# Designing a nanobody against a DUF2007 domain-containing protein

The target is a DUF2007 domain-containing protein from Sphingosinicellaceae.

Target sequence: MALVELETLYDVALAEIMRSALEADGIPAMLFESNFGSLIGGGFPGIRLMVLEDDVAAARRALDLPAIQASN

Starting nanobody, numbered sequentially along the chain: QVQLQESGGGLVQAGGSLRLSCAASGRTSSIHAVGWFRQAPGTEREFVAAITWKGGSTYYADSVKGRFTISIDKAKNTVYLQMNSLKPEDTAVYYCAALTLDPLGRPSLYWGQGTQVTVSS

Co-folded model of the target and the binder:
């Protein structure tokens, strides 16, 4: 089962609460460090919010309550 | 655009209990989840517990499972943290944080000012 990225985040506490919200809904989620190269430029490395491929649709709905993809 | 105010901290003996409150105001319809974090002097901030705003589903750090309970009263826009069986290791400033999603789908956190919990042995 492959892990896929839902989003890259730049605030550790934000990443933690988003992961915990998914876990609260029964969706396993992990946080991975994104890119060490951005530290050379003085930026904070991104945090990748990762879920199992089969859980992507459920995770998007858990984090995005109003079905926002209905219109462009 | 969301303001949070913690209350309920204080001094308590080990084994005792406290209930923290996190009252939300402003654009509370944008809140998706609320979490509690804590930080003791000389340590990194630590996740404690979170609750989803709509469904009320909860998640706890291992260090507090079975002792702390997070809950929500949506009519009062208030999240509670019931802390039982307190230990000196629970001594910290406790912060609530609200996860919001803006109209473009960008997540943000709004923080309270913190409330001190001191557990004496």
């Amino acid at each position: 089962m492959a892990l896929v990225e839902l989003e890259t985040l730049y605030d550790v506490a934000l990443a933690e609460i988003m992961r915990s919200a998914l876990e609260a809904d029964g969706i396993p989620a992990m946080l991975f460090e994104s890119n060490f190269g951005s530290l050379i430029g003085g930026g904070f490395p991104g945090i990748r919010l990762m879920v199992l491929e089969d859980d992507v649709a459920a995770a998007r709905r858990a984090l995005d309550l109003p079905a926002i993809q209905a219109s462009n | 655009q969301v303001q949070l105010q913690e209350s309920g901290g204080g001094l308590v003996q080990a084994g005792g209990s406290l209930r923290l409150s996190c009252a939300a105001s402003g654009r509370t319809s944008s809140i998706h989840a609320v979490g509690w974090f804590r930080q003791a002097p000389g340590t990194e901030r630590e996740f404690v517990a979170a609750i989803t705003w709509k469904g009320g589903s909860t998640y706890y750090a291992d260090s507090v499972k079975g002792r702390f309970t997070i809950s929500i009263d949506k009519a009062k826009n208030t999240v509670y943290l019931q802390m039982n069986s307190l230990k000196p290791e629970d001594t910290a400033v406790y912060y609530c944080a609200a996860l919001t999603l803006d109209p473009l789908g960008r997540p943000s956190l709004y923080w309270g000012q913190g409330t001190q919990v001191t557990v004496s042995s």

All structures and binding effects here are computed predictions, not measurements.

## CDR2 and CDR3 along the target helix

Problem 1. In which direction do T52S and Y59W, both in CDR2, push predicted binding?

Solution. Sharply downward. In the starting design, T52 rests on target A21, while Y59 hydrogen-bonds to target R19 and lies across S20, E23 and A24 on the same helix. The variant has no reliable pose. Losing threonine's methyl or replacing tyrosine with a bulkier ring could each spoil the fit.

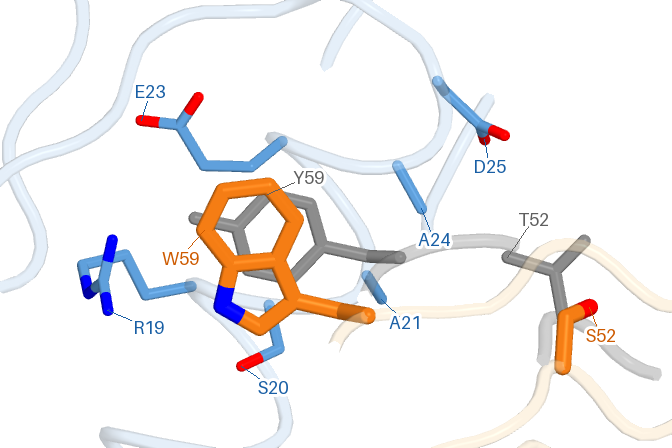
Y59W and T52S near target R19, S20, A21, E23 and A24, with old side chains gray, new ones orange and target residues blue. The close-ups each come from a single predicted structure, whose polar contacts are dashed; the text counts only contacts that most of the models share.

Problem 2. What impact do S57N and T58A in CDR2 have on predicted binding strength?

Solution. It increases, and this variant becomes the current lead. Like serine, N57 touches target A24 and hydrogen-bonds to D25; position 58 only grazes target A24 either way. The amide may suit the carboxylate better, but the unchanged contacts leave the gain unexplained.

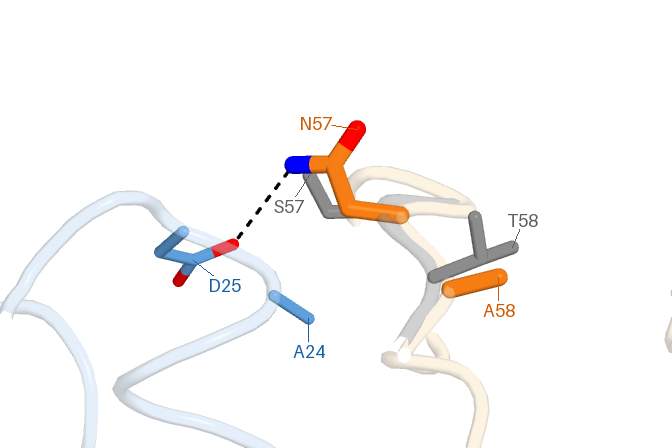
S57N and T58A beside target A24 and D25.

Problem 3. Where does a variant with Y59V in CDR2 and L109Q in CDR3 land relative to the current lead?

Solution. Far below it in predicted binding, with no dependable pose. L109 normally nestles against target A13, L14 and I17, a nonpolar patch that probably suits glutamine poorly. Valine also lacks Y59's broad ring and hydroxyl, so either substitution could be responsible.

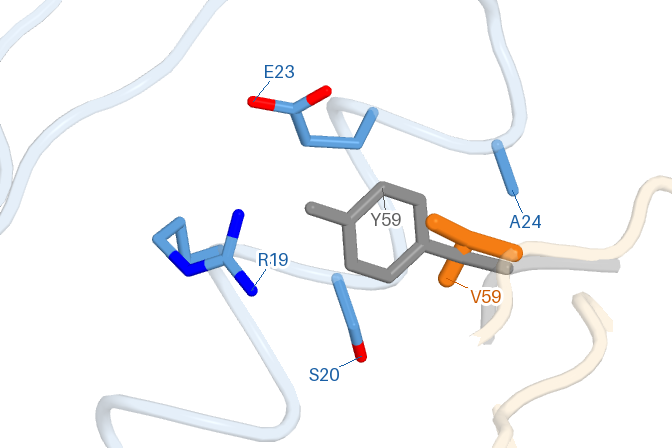
Y59V beside target R19, S20, E23 and A24.

Problem 4. Do Y59L and L109R, at the same positions, hurt or help predicted binding?

Solution. They hurt badly, and no convincing complex emerges. Leucine cannot make Y59's hydrogen bond to target R19, and arginine would bring a charge to the greasy target L14 and I17. This trial cannot separate those likely costs.

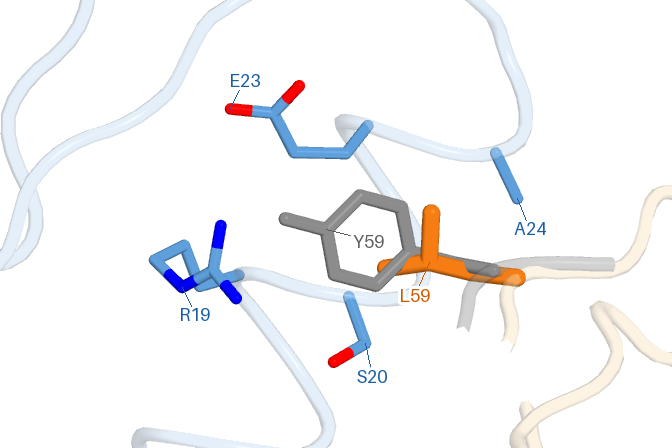
Y59L beside target R19, S20, E23 and A24.

Problem 5. Is the binder predicted to bind better with T52V in CDR2 and L109F in CDR3?

Solution. No, much worse, and its placement becomes uncertain. Valine keeps threonine's shape beside target A21 but loses the hydroxyl. Phenylalanine is hydrophobic, yet its rigid ring may not fit where leucine meets target A13, L14 and I17.

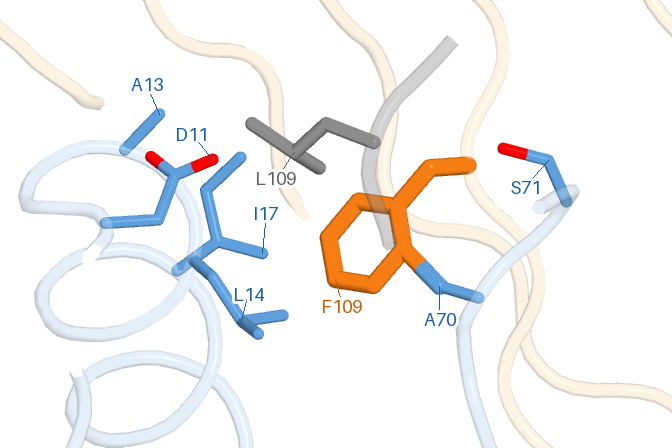
L109F near target D11, A13, L14 and I17.

## CDR3 and its surroundings

Problem 6. In which direction do L101R and P107V in CDR3 push predicted binding?

Solution. Downward. L101 leans on target D64; arginine keeps that contact, reaches L65 and hydrogen-bonds to the backbone of L63 and D64. V107 meets target L14 and M18 as proline does. The added contacts do not explain the decline, which might reflect the cost of ordering arginine or of losing proline's rigidity.

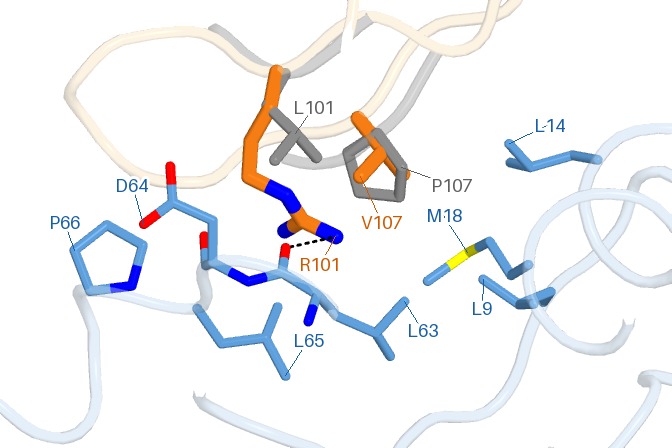
L101R and P107V near target L14, M18, L63, D64 and L65.

Problem 7. What impact do A97Q and L104F in CDR3 have on predicted binding strength?

Solution. It decreases steeply, and the pose is unresolved. In the current lead, A97 just brushes target I17 and L104 skims target P66. Both replacements are larger, and glutamine in particular may lack room beside the helix.

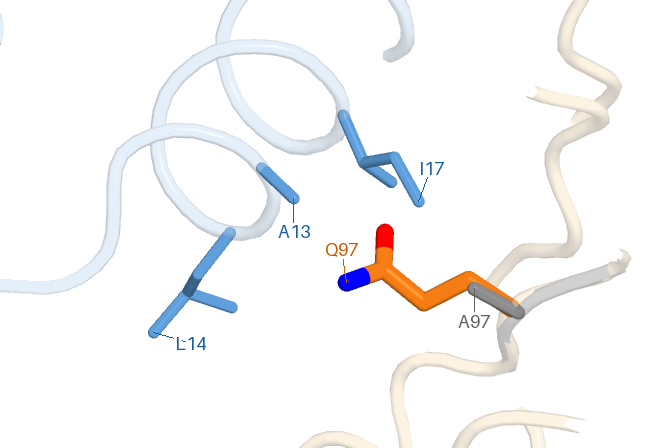
A97Q near target A13, L14 and I17, with the variant laid onto the earlier design's pose.

Problem 8. Where does a variant with A33M in CDR1 and P107L in CDR3 land relative to the current lead?

Solution. Far below it, by prediction, without a trustworthy pose. A33 lightly touches target I17 and A21, where a long methionine may be crowded. Leucine could match the chemistry of target L14 and M18, but gives up proline's constraint on the loop.

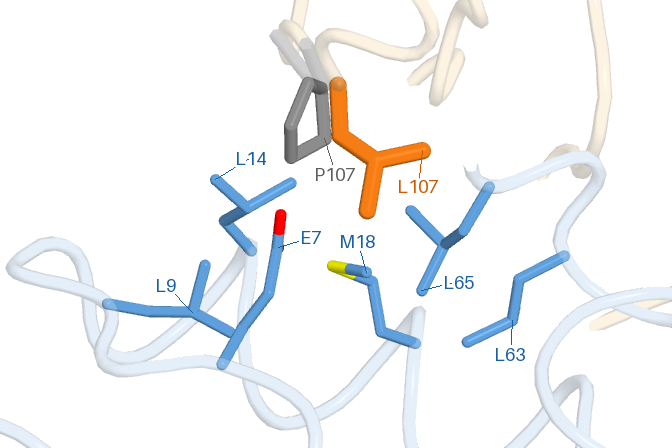
P107L near target L9, L14, M18, L63 and L65, with the variant laid onto the earlier design's pose.

Problem 9. Do L104N and L109F in CDR3 hurt or help predicted binding?

Solution. They hurt greatly, leaving no credible pose. L104 has only a glancing contact with target P66, whereas L109 sits firmly against target A13, L14 and I17. Trial 5 also includes L109F, which casts suspicion on the ring without isolating it.

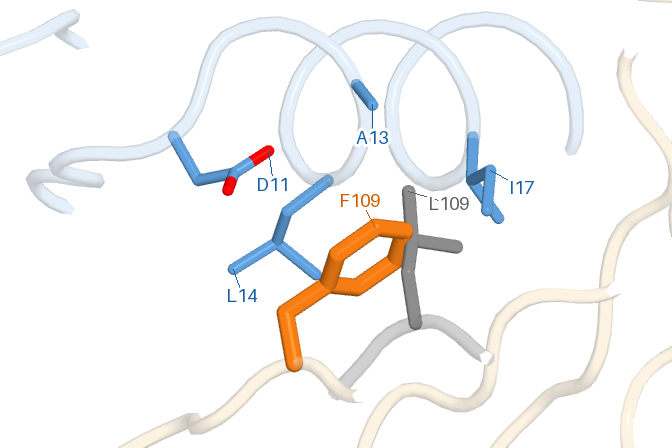
L109F beside target D11, A13, L14 and I17.

## CDR2 and CDR1 at the helices and adjoining loop

Problem 10. Is the binder predicted to bind better with N57R in CDR2?

Solution. No, far worse. Arginine still touches target A24 and bonds to its backbone, but the hydrogen bond to D25 disappears. Serine and asparagine both make that bond in this pose, suggesting that a short reach matters more than an opposite charge.

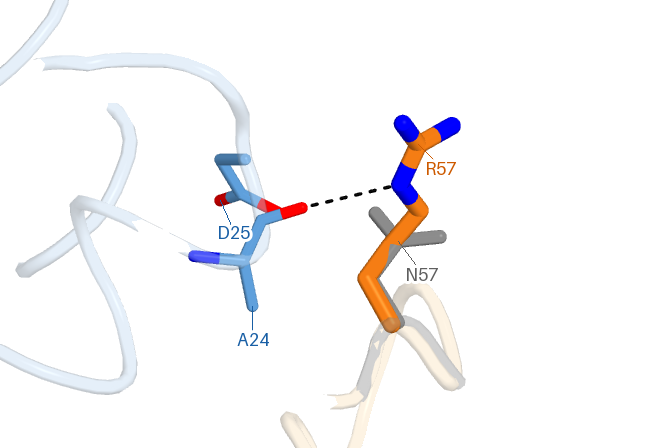
N57R beside target A24 and D25.

Problem 11. In which direction does H32N in CDR1 push predicted binding?

Solution. Upward, so it joins the current lead. Histidine touches and hydrogen-bonds to target D64. Asparagine retains that bond, adds one to the backbone of target A62 and settles against L63. Its compact amide appears well suited to the spot where this helix ends.

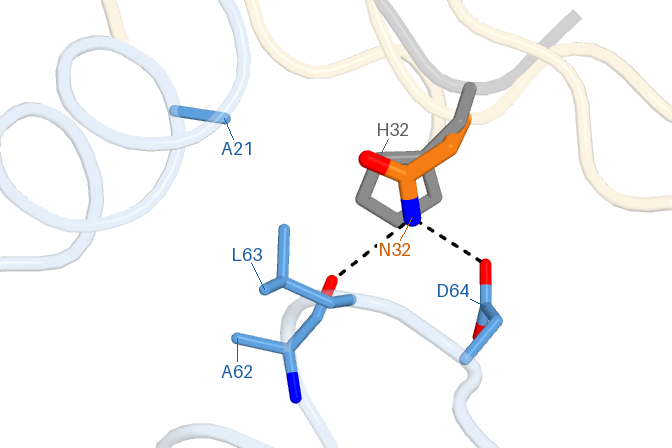
H32N near target A21, A62, L63 and D64.

Problem 12. What impact do A33T in CDR1 and L101V in CDR3 have on predicted binding strength?

Solution. It increases, and both are carried forward. T33 fits against target I17 and A21, which alanine hardly reaches, while V101 keeps leucine's contact with target D64. Filling a small gap at 33 is a plausible reason, though neither substitution is tested alone.

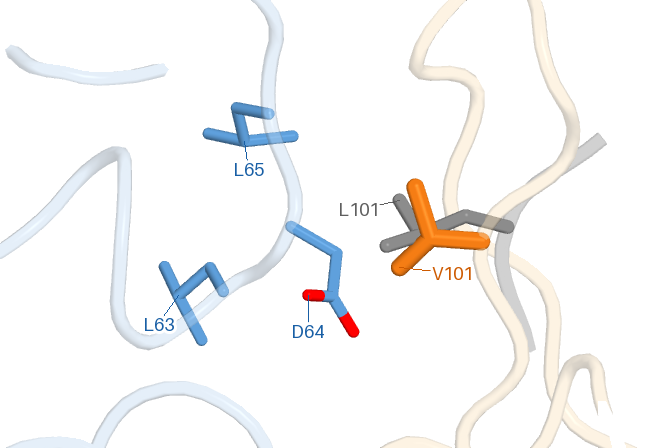
L101V beside target L63, D64 and L65.

Problem 13. Where does a variant with G35E in CDR1 land relative to the current lead?

Solution. Far below it in predicted binding. Glycine scarcely meets target I17; glutamate presses against it and hydrogen-bonds to target S20. Binder F37 shifts from target A13 to I17, binder T33 loses target I17, and binder T52 loses target A21. The inserted bulk and partly buried charge probably disrupt a close fit.

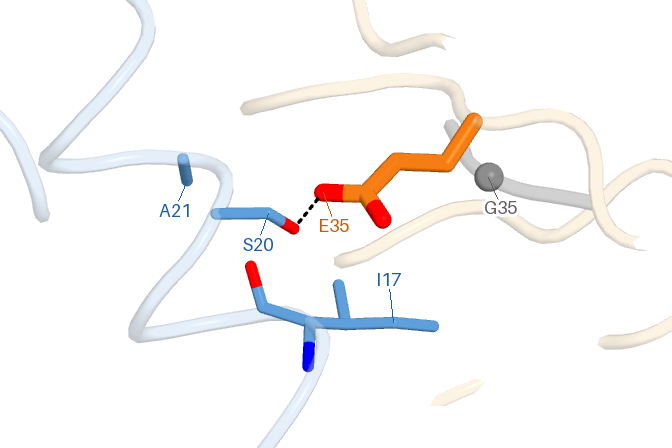
G35E beside target I17, S20 and A21.

## CDR3 and CDR2 across the binding face

Problem 14. Do P107F and S108M in CDR3 hurt or help predicted binding?

Solution. Neither, so the current lead stays. P107 now rests on target M18, while phenylalanine also reaches E7, L14, L63 and L65. However, M108 loses serine's faint contact with target L14, and binder N32 slips off target L63. Gains and losses may cancel. Since a ring fits at 107, size alone there is unlikely to explain trial 8.

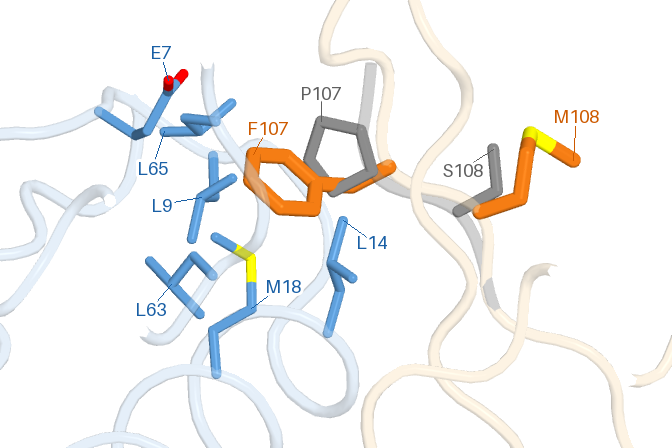
P107F and S108M near target E7, L14, M18, L63 and L65.

Problem 15. Is the binder predicted to bind better with K54N in CDR2 and S108E in CDR3?

Solution. No, about the same, and neither is kept. K54 only brushes target D64, and asparagine finds no lasting partner. E108 grazes target L14 as serine does. Both positions seem peripheral enough to tolerate a change of charge.

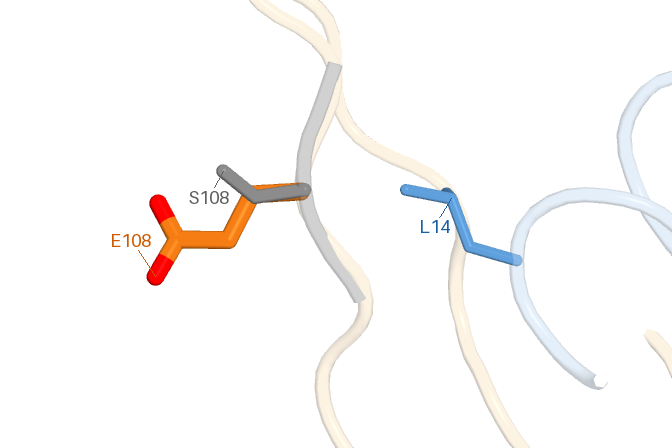
S108E beside target L14.

Problem 16. In which direction do A50Q in CDR2 and L104F in CDR3 push predicted binding?

Solution. Downward. A50 skims target I17 and S20, whereas glutamine presses on S20. Binder L99 loses target I17 as binder F37 gains it, suggesting that the bulk disturbs the packing. F104, like leucine, hardly touches target P66. The pose survives L104F here, which tentatively points to A97Q in trial 7.

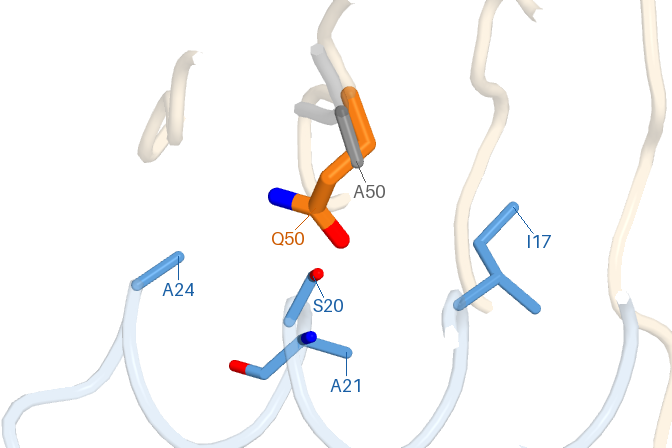
A50Q near target I17, S20, A21 and A24.

Problem 17. What impact do N57S in CDR2 and V101E in CDR3 have on predicted binding strength?

Solution. It decreases sharply. The binder shifts: position 57 leaves target A24 and D25 to brush E33, and position 101 leaves target D64 to graze F32 and N35. The starting design holds its pose with S57, so repulsion between binder E101 and target D64 is the likelier cause.

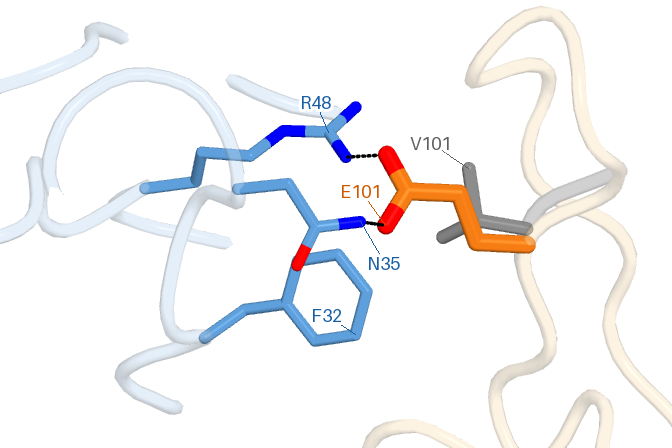
V101E near target F32, N35 and R48, with the old binder laid onto the new pose.

Problem 18. Where does a variant with V101T and L109I in CDR3 land relative to the current lead?

Solution. On par in predicted binding, so neither is adopted. T101 keeps the contact with target D64 and adds a hydrogen bond to the backbone of L63. I109 retains target A13 and L14 but loses I17, which binder F37 picks up. These conservative changes appear to balance.

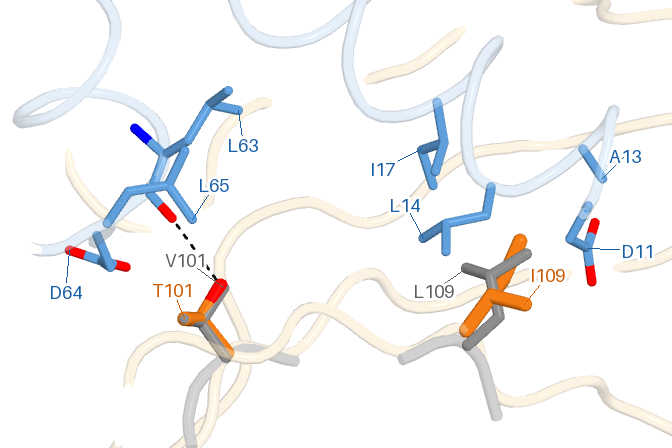
L109I and V101T near target A13, L14, I17, L63 and D64.

## What this target wants from a binder

The best design comes from trial 12. It carries H32N, A33T, S57N, T58A and L101V, and is predicted to bind far better than the start, with a confidently modelled interface.

Final sequence: QVQLQESGGGLVQAGGSLRLSCAASGRTSSINTVGWFRQAPGTEREFVAAITWKGGNAYYADSVKGRFTISIDKAKNTVYLQMNSLKPEDTAVYYCAALTVDPLGRPSLYWGQGTQVTVSS

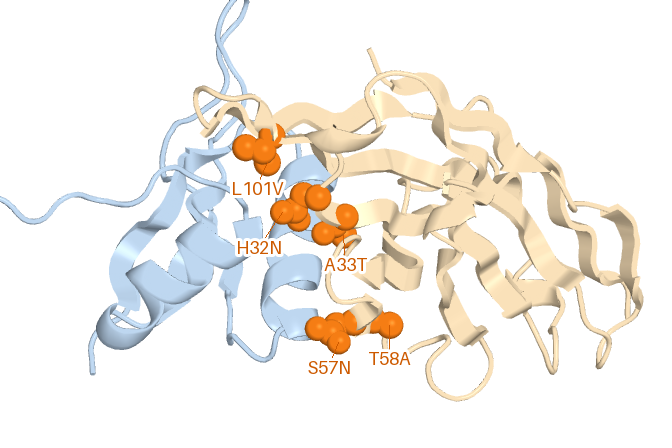
The final complex, with the target pale blue, the binder pale orange and side chains that differ from the start as orange spheres.

The predictions favor close, largely nonpolar packing along the target helix from A13 to A24. Binder L99, P107 and L109 cover target A13, L14, I17 and M18, while framework F37, F47 and W111 meet target A13, E16 and S20. Binder T33 and T52 fit against target A21, and binder Y59 spans target S20, E23 and A24. Leucine or isoleucine suits 109. Every variant replacing T52 or Y59 fares much worse, though always alongside another substitution.

At the edges, the predictions favor short side chains: asparagine at binder 32 for target A62 and D64, asparagine at 57 for target D25, and valine or threonine at 101 beside target D64.

They disfavor glutamate at binder 35 and arginine at 57. Paired substitutions also suggest avoiding long side chains at 33, 50 and 97, negative charge at 101, and polar or aromatic residues at 109. Added contacts alone do not ensure better predicted binding, especially when they displace existing ones.